User: A lysine on a helix of this target, a DUF4258 domain-containing protein from a Candidatus Woesearchaeota archaeon, meets my nanobody through both side chain and backbone. How is the nanobody holding on?

Target sequence: MKVPWNIHSVTLSATKHFAIDYMRPWSWDFNDLREAIARAYKITKEGKEKYEIYVQKRGYKKIIAAYYDTEKQLLCITGSQGGKRT

Starting nanobody: QVQLQESGGGLVQAGGSLRLSCAASGQTSSVDLYGWFRQAPGKEREFVALIITSNGGTYYADSVQGRFTISRDNAETTVYLQMNSLKPEDTAVYYCAAERVLTASRPRGDDYWGQGTQVTVSS

Backbone model:
């Protein structure tokens, strides 16, 4: 997968909605978020600056909708709770 | 210190349309995004839509995708939510919010909320 960011150095940010509704129930801090995105099994580009990042934790798939501006940050906008394994 | 005032709510028949407005004032230069959230009686507040101030990027909850459109005016002092093809399940108090994004160095963010505007969709 080719992405325009280096996950080990990019500034990672989150909306409050993503932090409260997804990171908190997932027990993730920003280090956990970075590690999860670094291990993403699928990343799709949904527009010029819009991405969906597919991650997995303990057998559950999760989707992170993100925005990337090359001059600013990788901003996690919202998510979806993954279903059971396919 | 950002003040938000919603307007445009009301009673509308299913299949109808409404446009909500959110007037923003105060120290708006620090706002990274504006969002619309809604809360039906007995339910938790849920995300509806957001718009990023730096480039106008938008995101929607799955339940409203294709029916609702968030936008800002040219002066960037008013945020809109155009709601089309309304359904009874869209009935809620709609809140406008202004946020600064969270980072590892600022894990607790400021957010500001309006007082809400009621939308009621009848069958």
């Amino acid at each position: 997968m080719k992405v325009p960011w280096n996950i080990h150095s990019v500034t990672l940010s989150a909306t409050k909605h993503f932090a409260i509704d997804y990171m908190r129930p997932w027990s993730w801090d920003f280090n956990d978020l970075r590690e999860a995105i670094a291990r993403a099994y699928k990343i799709t580009k949904e527009g010029k600056e819009k991405y969906e990042i597919y991650v997995q934790k303990r057998g559950y798939k999760k989707i992170i909708a993100a925005y990337y501006d090359t001059e600013k940050q990788l901003l996690c906008i919202t998510g979806s709770q993954g279903g059971k394994r396919t | 210190q950002v003040q938000l005032q919603e307007s445009g709510g009301g009673l509308v028949q299913a299949g109808g349309s409404l446009r909500l407005s959110c007037a923003a004032s105060g120290q708006t230069s620090s706002v990274d995004l504006y969002g619309w959230f809604r809360q039906a009686p007995g339910k938790e507040r849920e995300f509806v839509a957001l718009i990023i101030t730096s480039n106008g990027g938008t995101y929607y909850a799955d339940s409203v995708q294709g029916r609702f459109t968030i936008s800002r005016d040219n002066a960037e002092t008013t945020v809109y939510l155009q709601m089309n093809s309304l359904k009874p399940e869209d009935t809620a108090v709609y809140y406008c919010a202004a946020e600064r994004v969270l980072t590892a160095s600022r894990p607790r963010g400021d957010d500001y909320w309006g007082q809400g505007t009621q939308v009621t969709v009848s069958s």

Expert: The structures here are computed, and every binding outcome is estimated from their interfaces rather than measured. Numbering is sequential along each chain, with no antibody scheme.

That lysine is the target's K16. The binder's CDR3 forms a salt bridge with it through D111 and hydrogen-bonds to its backbone through E99, while also lying against target S13, A14 and F30. CDR2 covers a strand surface that includes target K50, Y67 and I77. This design is the current lead, against which mutants are compared until one replaces it.

User: If A104E/G109R were the only difference from the current lead, would predicted binding remain the same?

Expert: No, it would drop sharply. In CDR3, A104 rests against target F30, while G109 has no stable partner. The mutant cannot be placed on the target with confidence, so contacts offer no explanation. The starting design stays.

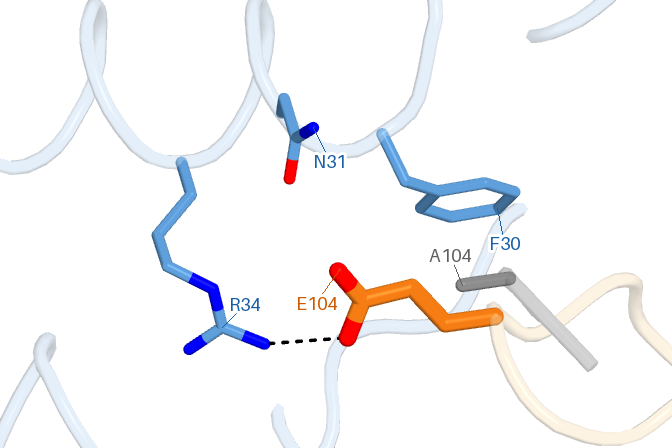
Binder A104E near target F30, N31 and R34, with the old side chain gray, the new one orange and target residues blue. The close-ups each come from a single predicted structure, whose polar contacts are dashed; some don't hold up in repeat predictions, and the text doesn't count them.

User: Is predicted binding preserved, improved or reduced following I52L/N55R?

Expert: Improved. In CDR2, L52 keeps isoleucine's contact with target Y67 and also reaches target L75. R55 only grazes target E49 and Y67, giving up asparagine's hydrogen bonds to both. Wider hydrophobic coverage may outweigh that loss, though neither mutation is tested alone. This mutant becomes the current lead.

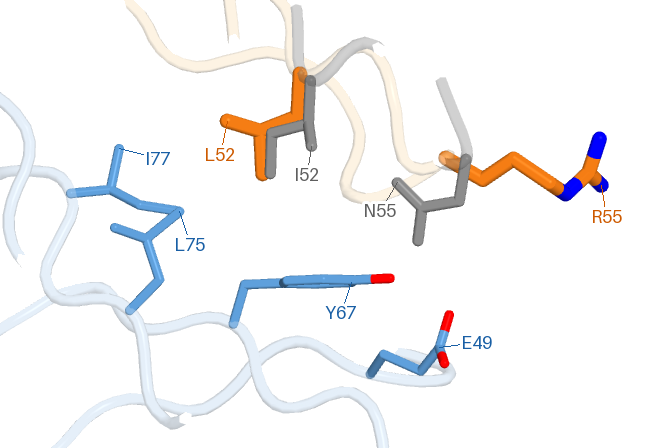
Binder I52L/N55R with target E49, Y67, L75 and I77.

User: What does L52M/Y59H/V101L do to binding?

Expert: It weakens predicted binding. M52 keeps target L75 but loses Y67. CDR2's Y59 spans target K50, A65 and I77, whereas the smaller histidine meets I77 and T78. In CDR3, L101 adds target T15, and binder R55 gains a salt bridge with target D69, but these apparently cannot offset the lost strand packing. The lead is unchanged.

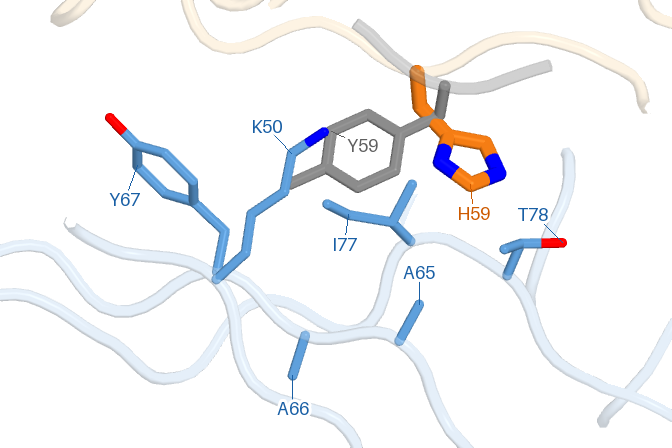
Binder Y59H among target K50, A65, I77 and T78.

User: What's A104E/R108E likely to do to binding?

Expert: Likely nothing. E104 still lies against target F30 and adds a salt bridge with target R34, while CDR3 position 108 finds no lasting partner with either charge. An exposed ion pair may barely repay the water it displaces. Neither mutation is kept.

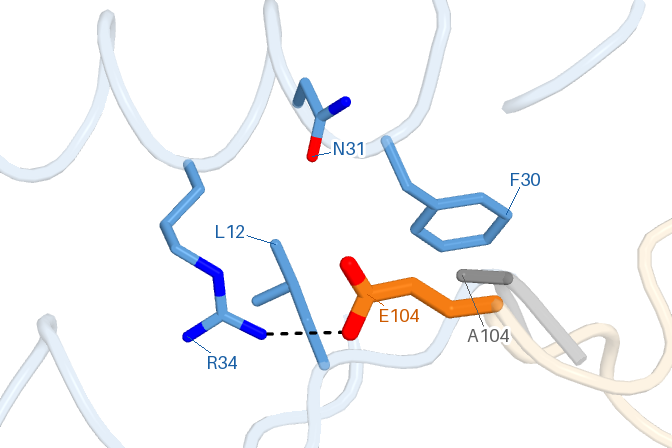
Binder A104E beside target F30 and R34.

User: Might the S54R/L102P mutant be expected to bind more poorly?

Expert: Yes, much poorer binding is expected. CDR3's L102 makes a backbone-to-backbone hydrogen bond with target A14 and leans on target K16 and F30. Proline, which has no amide hydrogen, loses all this and bonds to target S13 instead. Binder T103 and A104 lose their packing too, suggesting a displaced loop. CDR2's R54 gains salt bridges with target D69 and E71, yet the mutant is dropped.

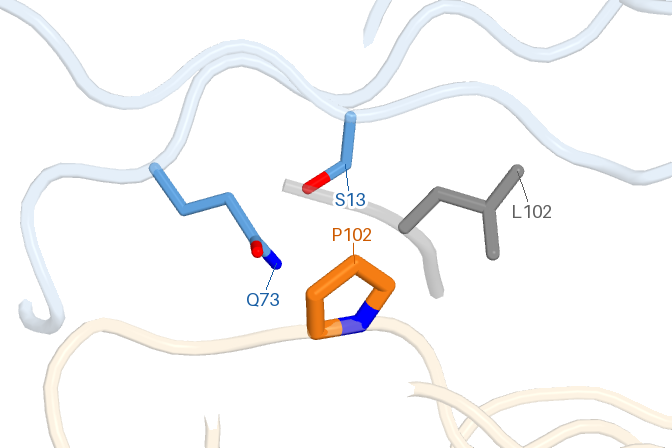
Binder L102P near target S13 and Q73, with the old binder laid onto the new pose.

User: With L52I/R55N/P107L, would predicted binding remain the same?

Expert: No, it would decrease. This restores the original CDR2: I52 trades target L75 for I77, and N55 hydrogen-bonds to target E49 and packs against Y67. CDR3's L107 reaches target F30, which proline does not. The result fits a preference for the L52/R55 pair, although P107L could contribute. The lead stands.

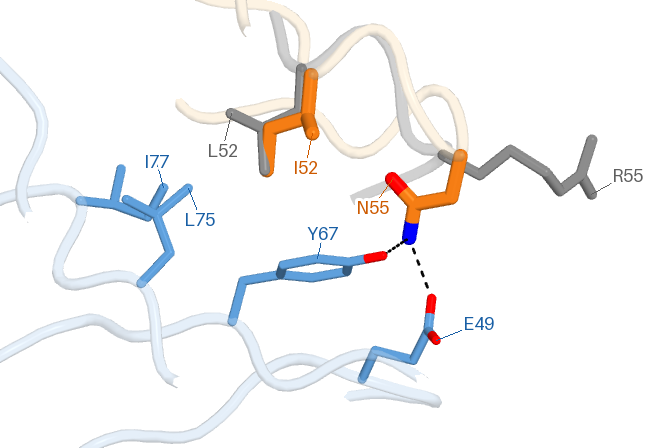
Binder L52I/R55N with target E49, Y67, L75 and I77.

User: On the current lead, does A104E/G109R preserve, improve or reduce predicted binding?

Expert: It preserves it. E104 again stays on target F30 and pairs with R34, R109 just brushes target K16, and binder T103 slips off target S13. The same mutations fare far worse on the starting design, so that outcome may depend on the background or on an uncertain pose. They are not kept.

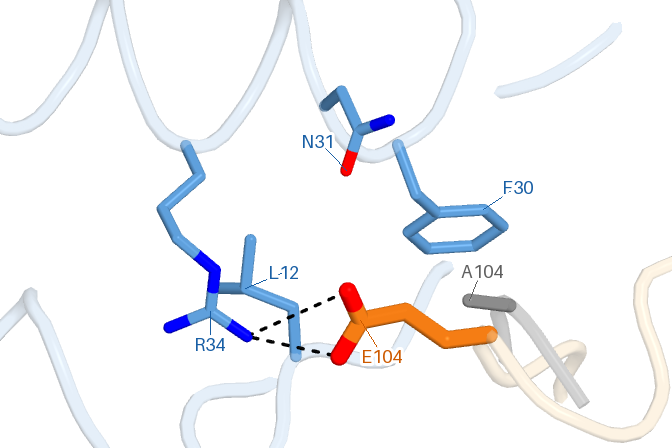
Binder A104E with target L12, F30 and R34.

User: What does Y59N/L102I do?

Expert: It weakens modelled binding. I102 reproduces leucine's contacts, so suspicion falls on position 59. Asparagine hydrogen-bonds to target K50 and still touches I77, but loses the ring's packing against K50 and A65. Binder T58 also loses its backbone bond to target K50. A new salt bridge from binder R55 to target E49 does not rescue the mutant, and the lead stays.

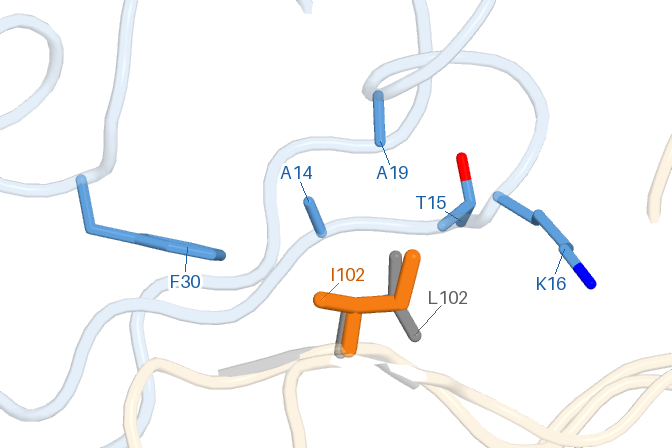
Binder L102I near target A14, K16 and F30.

User: What's L33F/E99R likely to do?

Expert: Likely diminish binding greatly. CDR1's L33 sits against target T15, and E99 bonds to the backbone of target K16. A bulkier ring could crowd the former, and arginine could be repelled by the lysine, but without a reliable pose both are guesses. Neither mutation is kept.

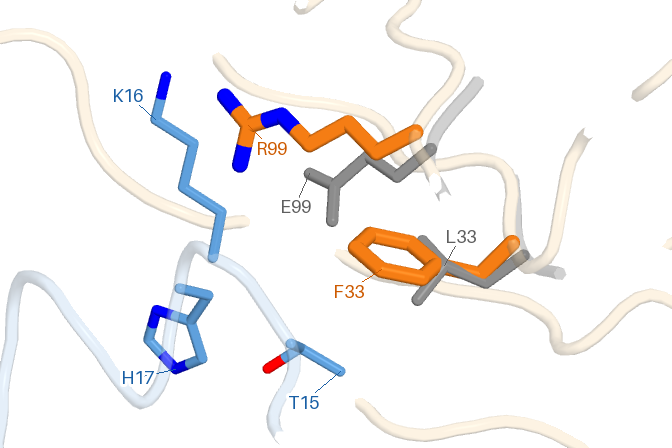
Binder L33F/E99R near target T15, K16 and H17.

User: Might S105G/R108E/G109R be expected to bind more poorly?

Expert: No, it should bind better. None of these CDR3 positions holds the target steadily in the lead. Now E108 packs against target K16 and forms a salt bridge with it, and the backbone of R109 bonds to the same lysine. Binder T103 swaps packing for a hydrogen bond with target S13, and binder A104 pairs backbones with target L12.

G105 makes no stable contact, but its flexibility may let the loop settle. R108E and G109R each appear earlier alongside A104E without benefit, so the combination may matter. This becomes the current lead.

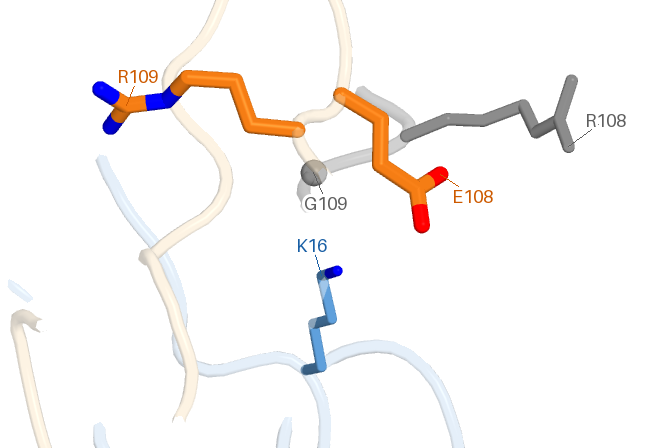
Binder R108E/G109R around target K16.

User: If L52V/R100W were the only difference, would predicted binding remain the same?

Expert: No, it would fall steeply. The shorter V52 keeps target Y67 but no longer reaches L75. CDR3 position 100 only skims target K16 with either side chain, but binder A104 loses its backbone bond to target L12, so tryptophan may disturb the loop indirectly. The lead is unchanged.

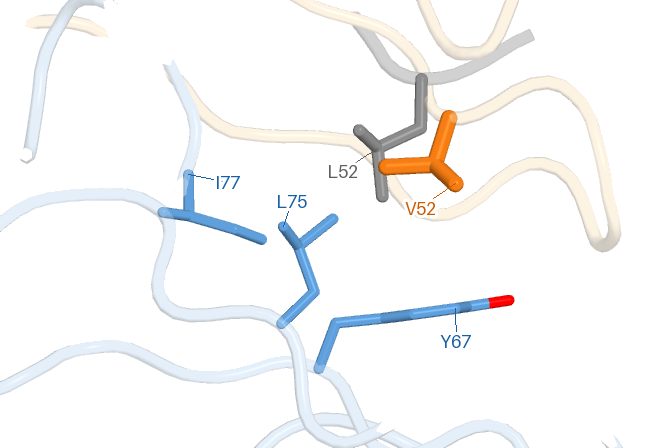
Binder L52V with target Y67, L75 and I77.

User: Is predicted binding preserved, improved or reduced after L33K/L50I/Y59H?

Expert: Greatly reduced. In the lead, L33 covers target T15, while CDR2's L50 and Y59 both meet target I77. The mutant has no trustworthy pose, so the cause is unresolved, though burying a lysine where leucine packs could be costly. It is discarded.

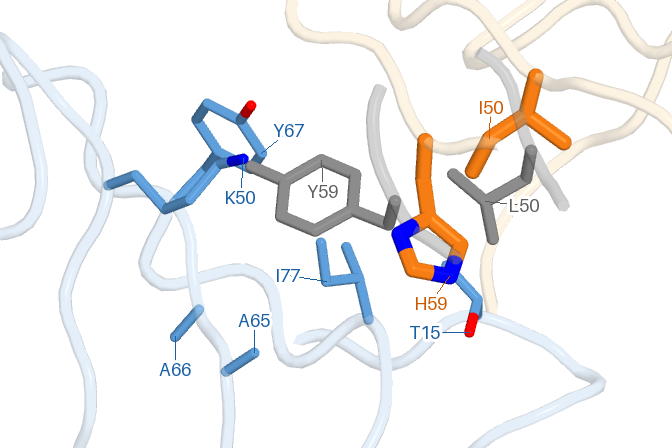
Binder L50I/Y59H near target T15, K50, A65 and I77.

User: What does R55K/G57A do to binding?

Expert: It strengthens predicted binding. In the current lead, R55 forms a salt bridge with target E49; lysine pairs with both E49 and D69. CDR2's G57 hardly meets target K50, whereas alanine's methyl group rests on target Y67. Binder L52 also gains target I77. Better charge pairing and snugger packing may both help, and this mutant becomes the current lead.

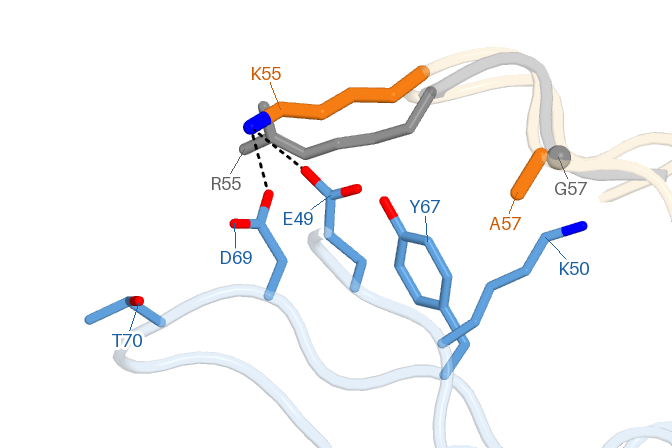
Binder R55K/G57A with target E49, Y67 and D69.

User: What's S54M/Y59R/R109K likely to do?

Expert: Likely diminish binding considerably. R59 puts positive charge beside target K50 and loses tyrosine's hydrogen bond to the backbone of target A66, while binder T58 lets go of K50. M54 contacts target D69, and binder K55 loses its salt bridge there. K109 retains the backbone bond to target K16, so the CDR2 mutations are the likelier cause. The lead stays.

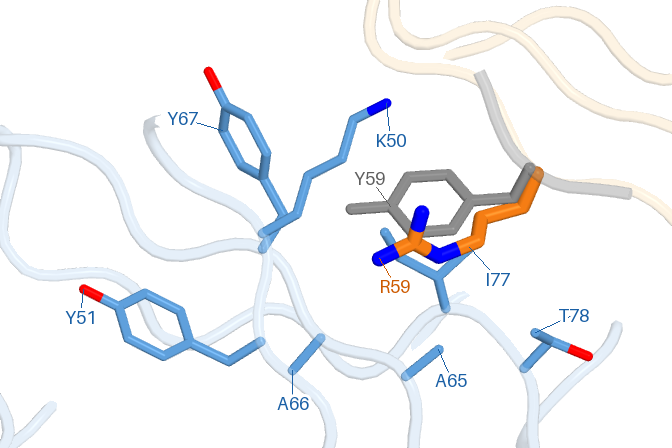
Binder Y59R among target K50, A65, A66 and I77.

User: Might L102F/D111Y be expected to bind more poorly?

Expert: Yes, far poorer binding is expected. F102 loses leucine's backbone bond with target A14 and its packing on K16 and F30, perhaps because the ring is too bulky. Y111 still touches target K16 but, being neutral, cannot replace aspartate's salt bridge. Neither is kept.

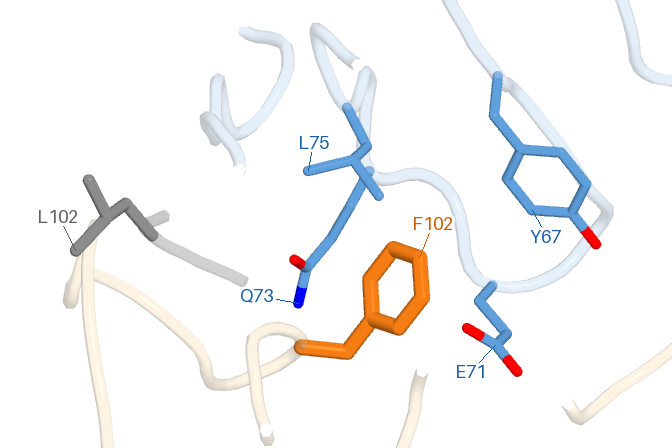
Binder L102F near target Y67, Q73 and L75, with the old binder laid onto the new pose.

User: With L50V/D110W, would predicted binding remain the same?

Expert: No, it would decrease markedly. V50 scarcely reaches target I77, which leucine packs against. CDR3's D110 only grazes target K16 and tryptophan finds no partner, yet neighboring R109 loses its backbone bond to that lysine. A packing gap, a shifted loop or both could be responsible. The lead stands.

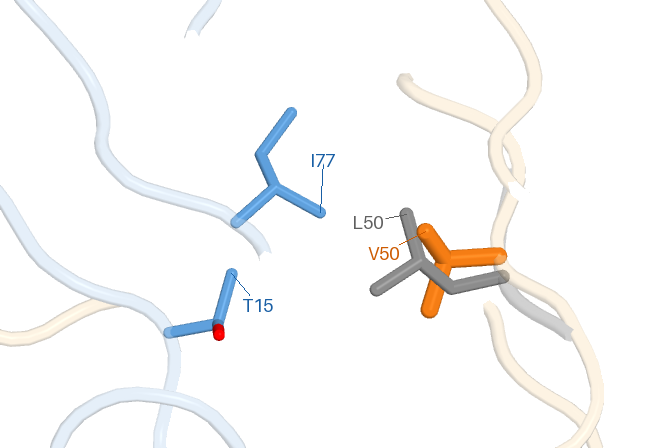
Binder L50V near target T15 and I77.

User: Is predicted binding preserved, improved or reduced following K55D/V101Q?

Expert: Sharply reduced. D55 hydrogen-bonds to target Y67, but replaces the salt bridges to target E49 and D69 with a like charge beside E49. Q101 keeps target L75, touches S13 and bonds to Q73, but gives up valine's packing on A14 and T15. Charge repulsion and looser packing plausibly outweigh the new bonds. The mutant is dropped.

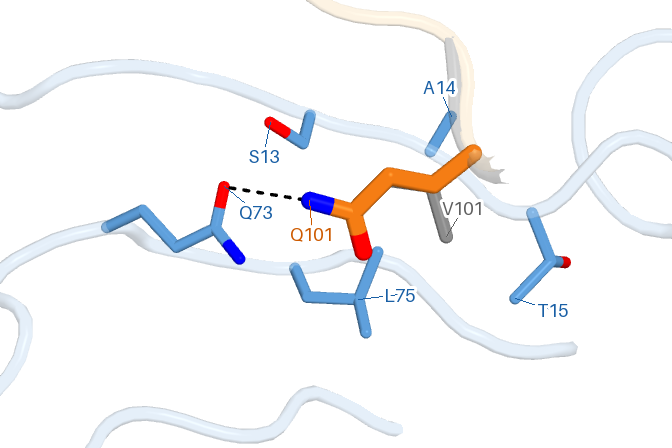
Binder V101Q among target S13, A14, T15, Q73 and L75.

User: What does K55N/E99L do to binding?

Expert: It greatly weakens predicted binding. N55 hydrogen-bonds to target E49 and lies against Y67, but forms no salt bridge. Leucine's side chain cannot make E99's bond to the backbone of target K16. Binder L50, L52 and A57 also lose target I77, L75 and Y67, respectively, suggesting that CDR2 loosens. The lead is unchanged.

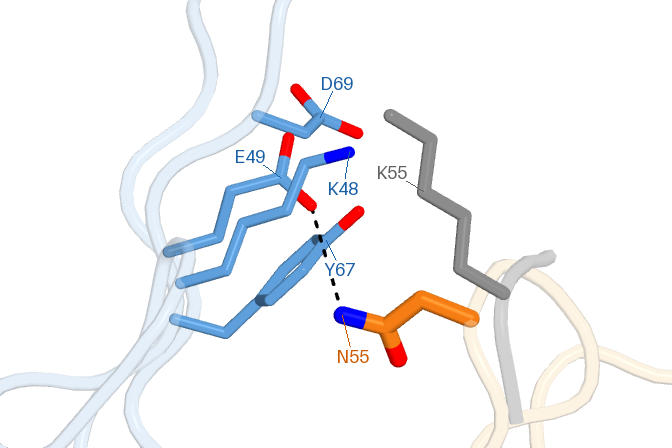
Binder K55N with target E49, Y67 and D69.

User: Which design comes out best, and what does this target want?

Expert: The best carries I52L/N55K/G57A/S105G/R108E/G109R relative to the start. It has a confidently modelled interface and is predicted to bind far better.

Final nanobody: QVQLQESGGGLVQAGGSLRLSCAASGQTSSVDLYGWFRQAPGKEREFVALILTSKGATYYADSVQGRFTISRDNAETTVYLQMNSLKPEDTAVYYCAAERVLTAGRPERDDYWGQGTQVTVSS

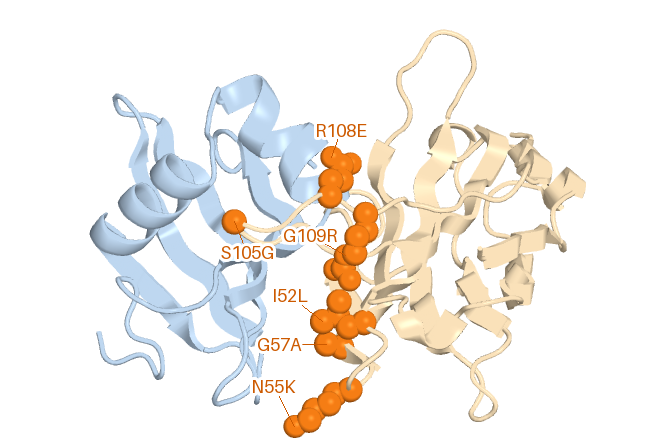
The final complex, with the target pale blue, the binder pale orange and side chains that differ from the start as orange spheres.

Because the mutations come in groups, single-position preferences are inferences. On the target's strands, the predictions favor close hydrophobic packing: binder L50 on I77, L52 across Y67, L75 and I77, and a small A57 on Y67. They favor tyrosine at binder 59, spanning target K50, A65 and I77 and bonding to the A66 backbone, and a positive residue at 55, ideally lysine, between target E49 and D69.

Around target K16, they favor acidic side chains at binder 99, 108 and 111, supported by the backbone of 109. Binder L102 and A104 pair backbones with target A14 and L12 while covering F30, and T103 bonds to target S13. Aliphatic L33 and V101 pack against target T15, and framework F37 and F47 meet target H17.

The predictions argue against shortening binder 50 or 52, replacing Y59, putting proline or a large ring at 102, and placing like charges beside target E49 or K50. Peripheral salt bridges, such as binder E104 with target R34, bring no evident gain. The favored designs add contacts while keeping the central packing and backbone bonds intact.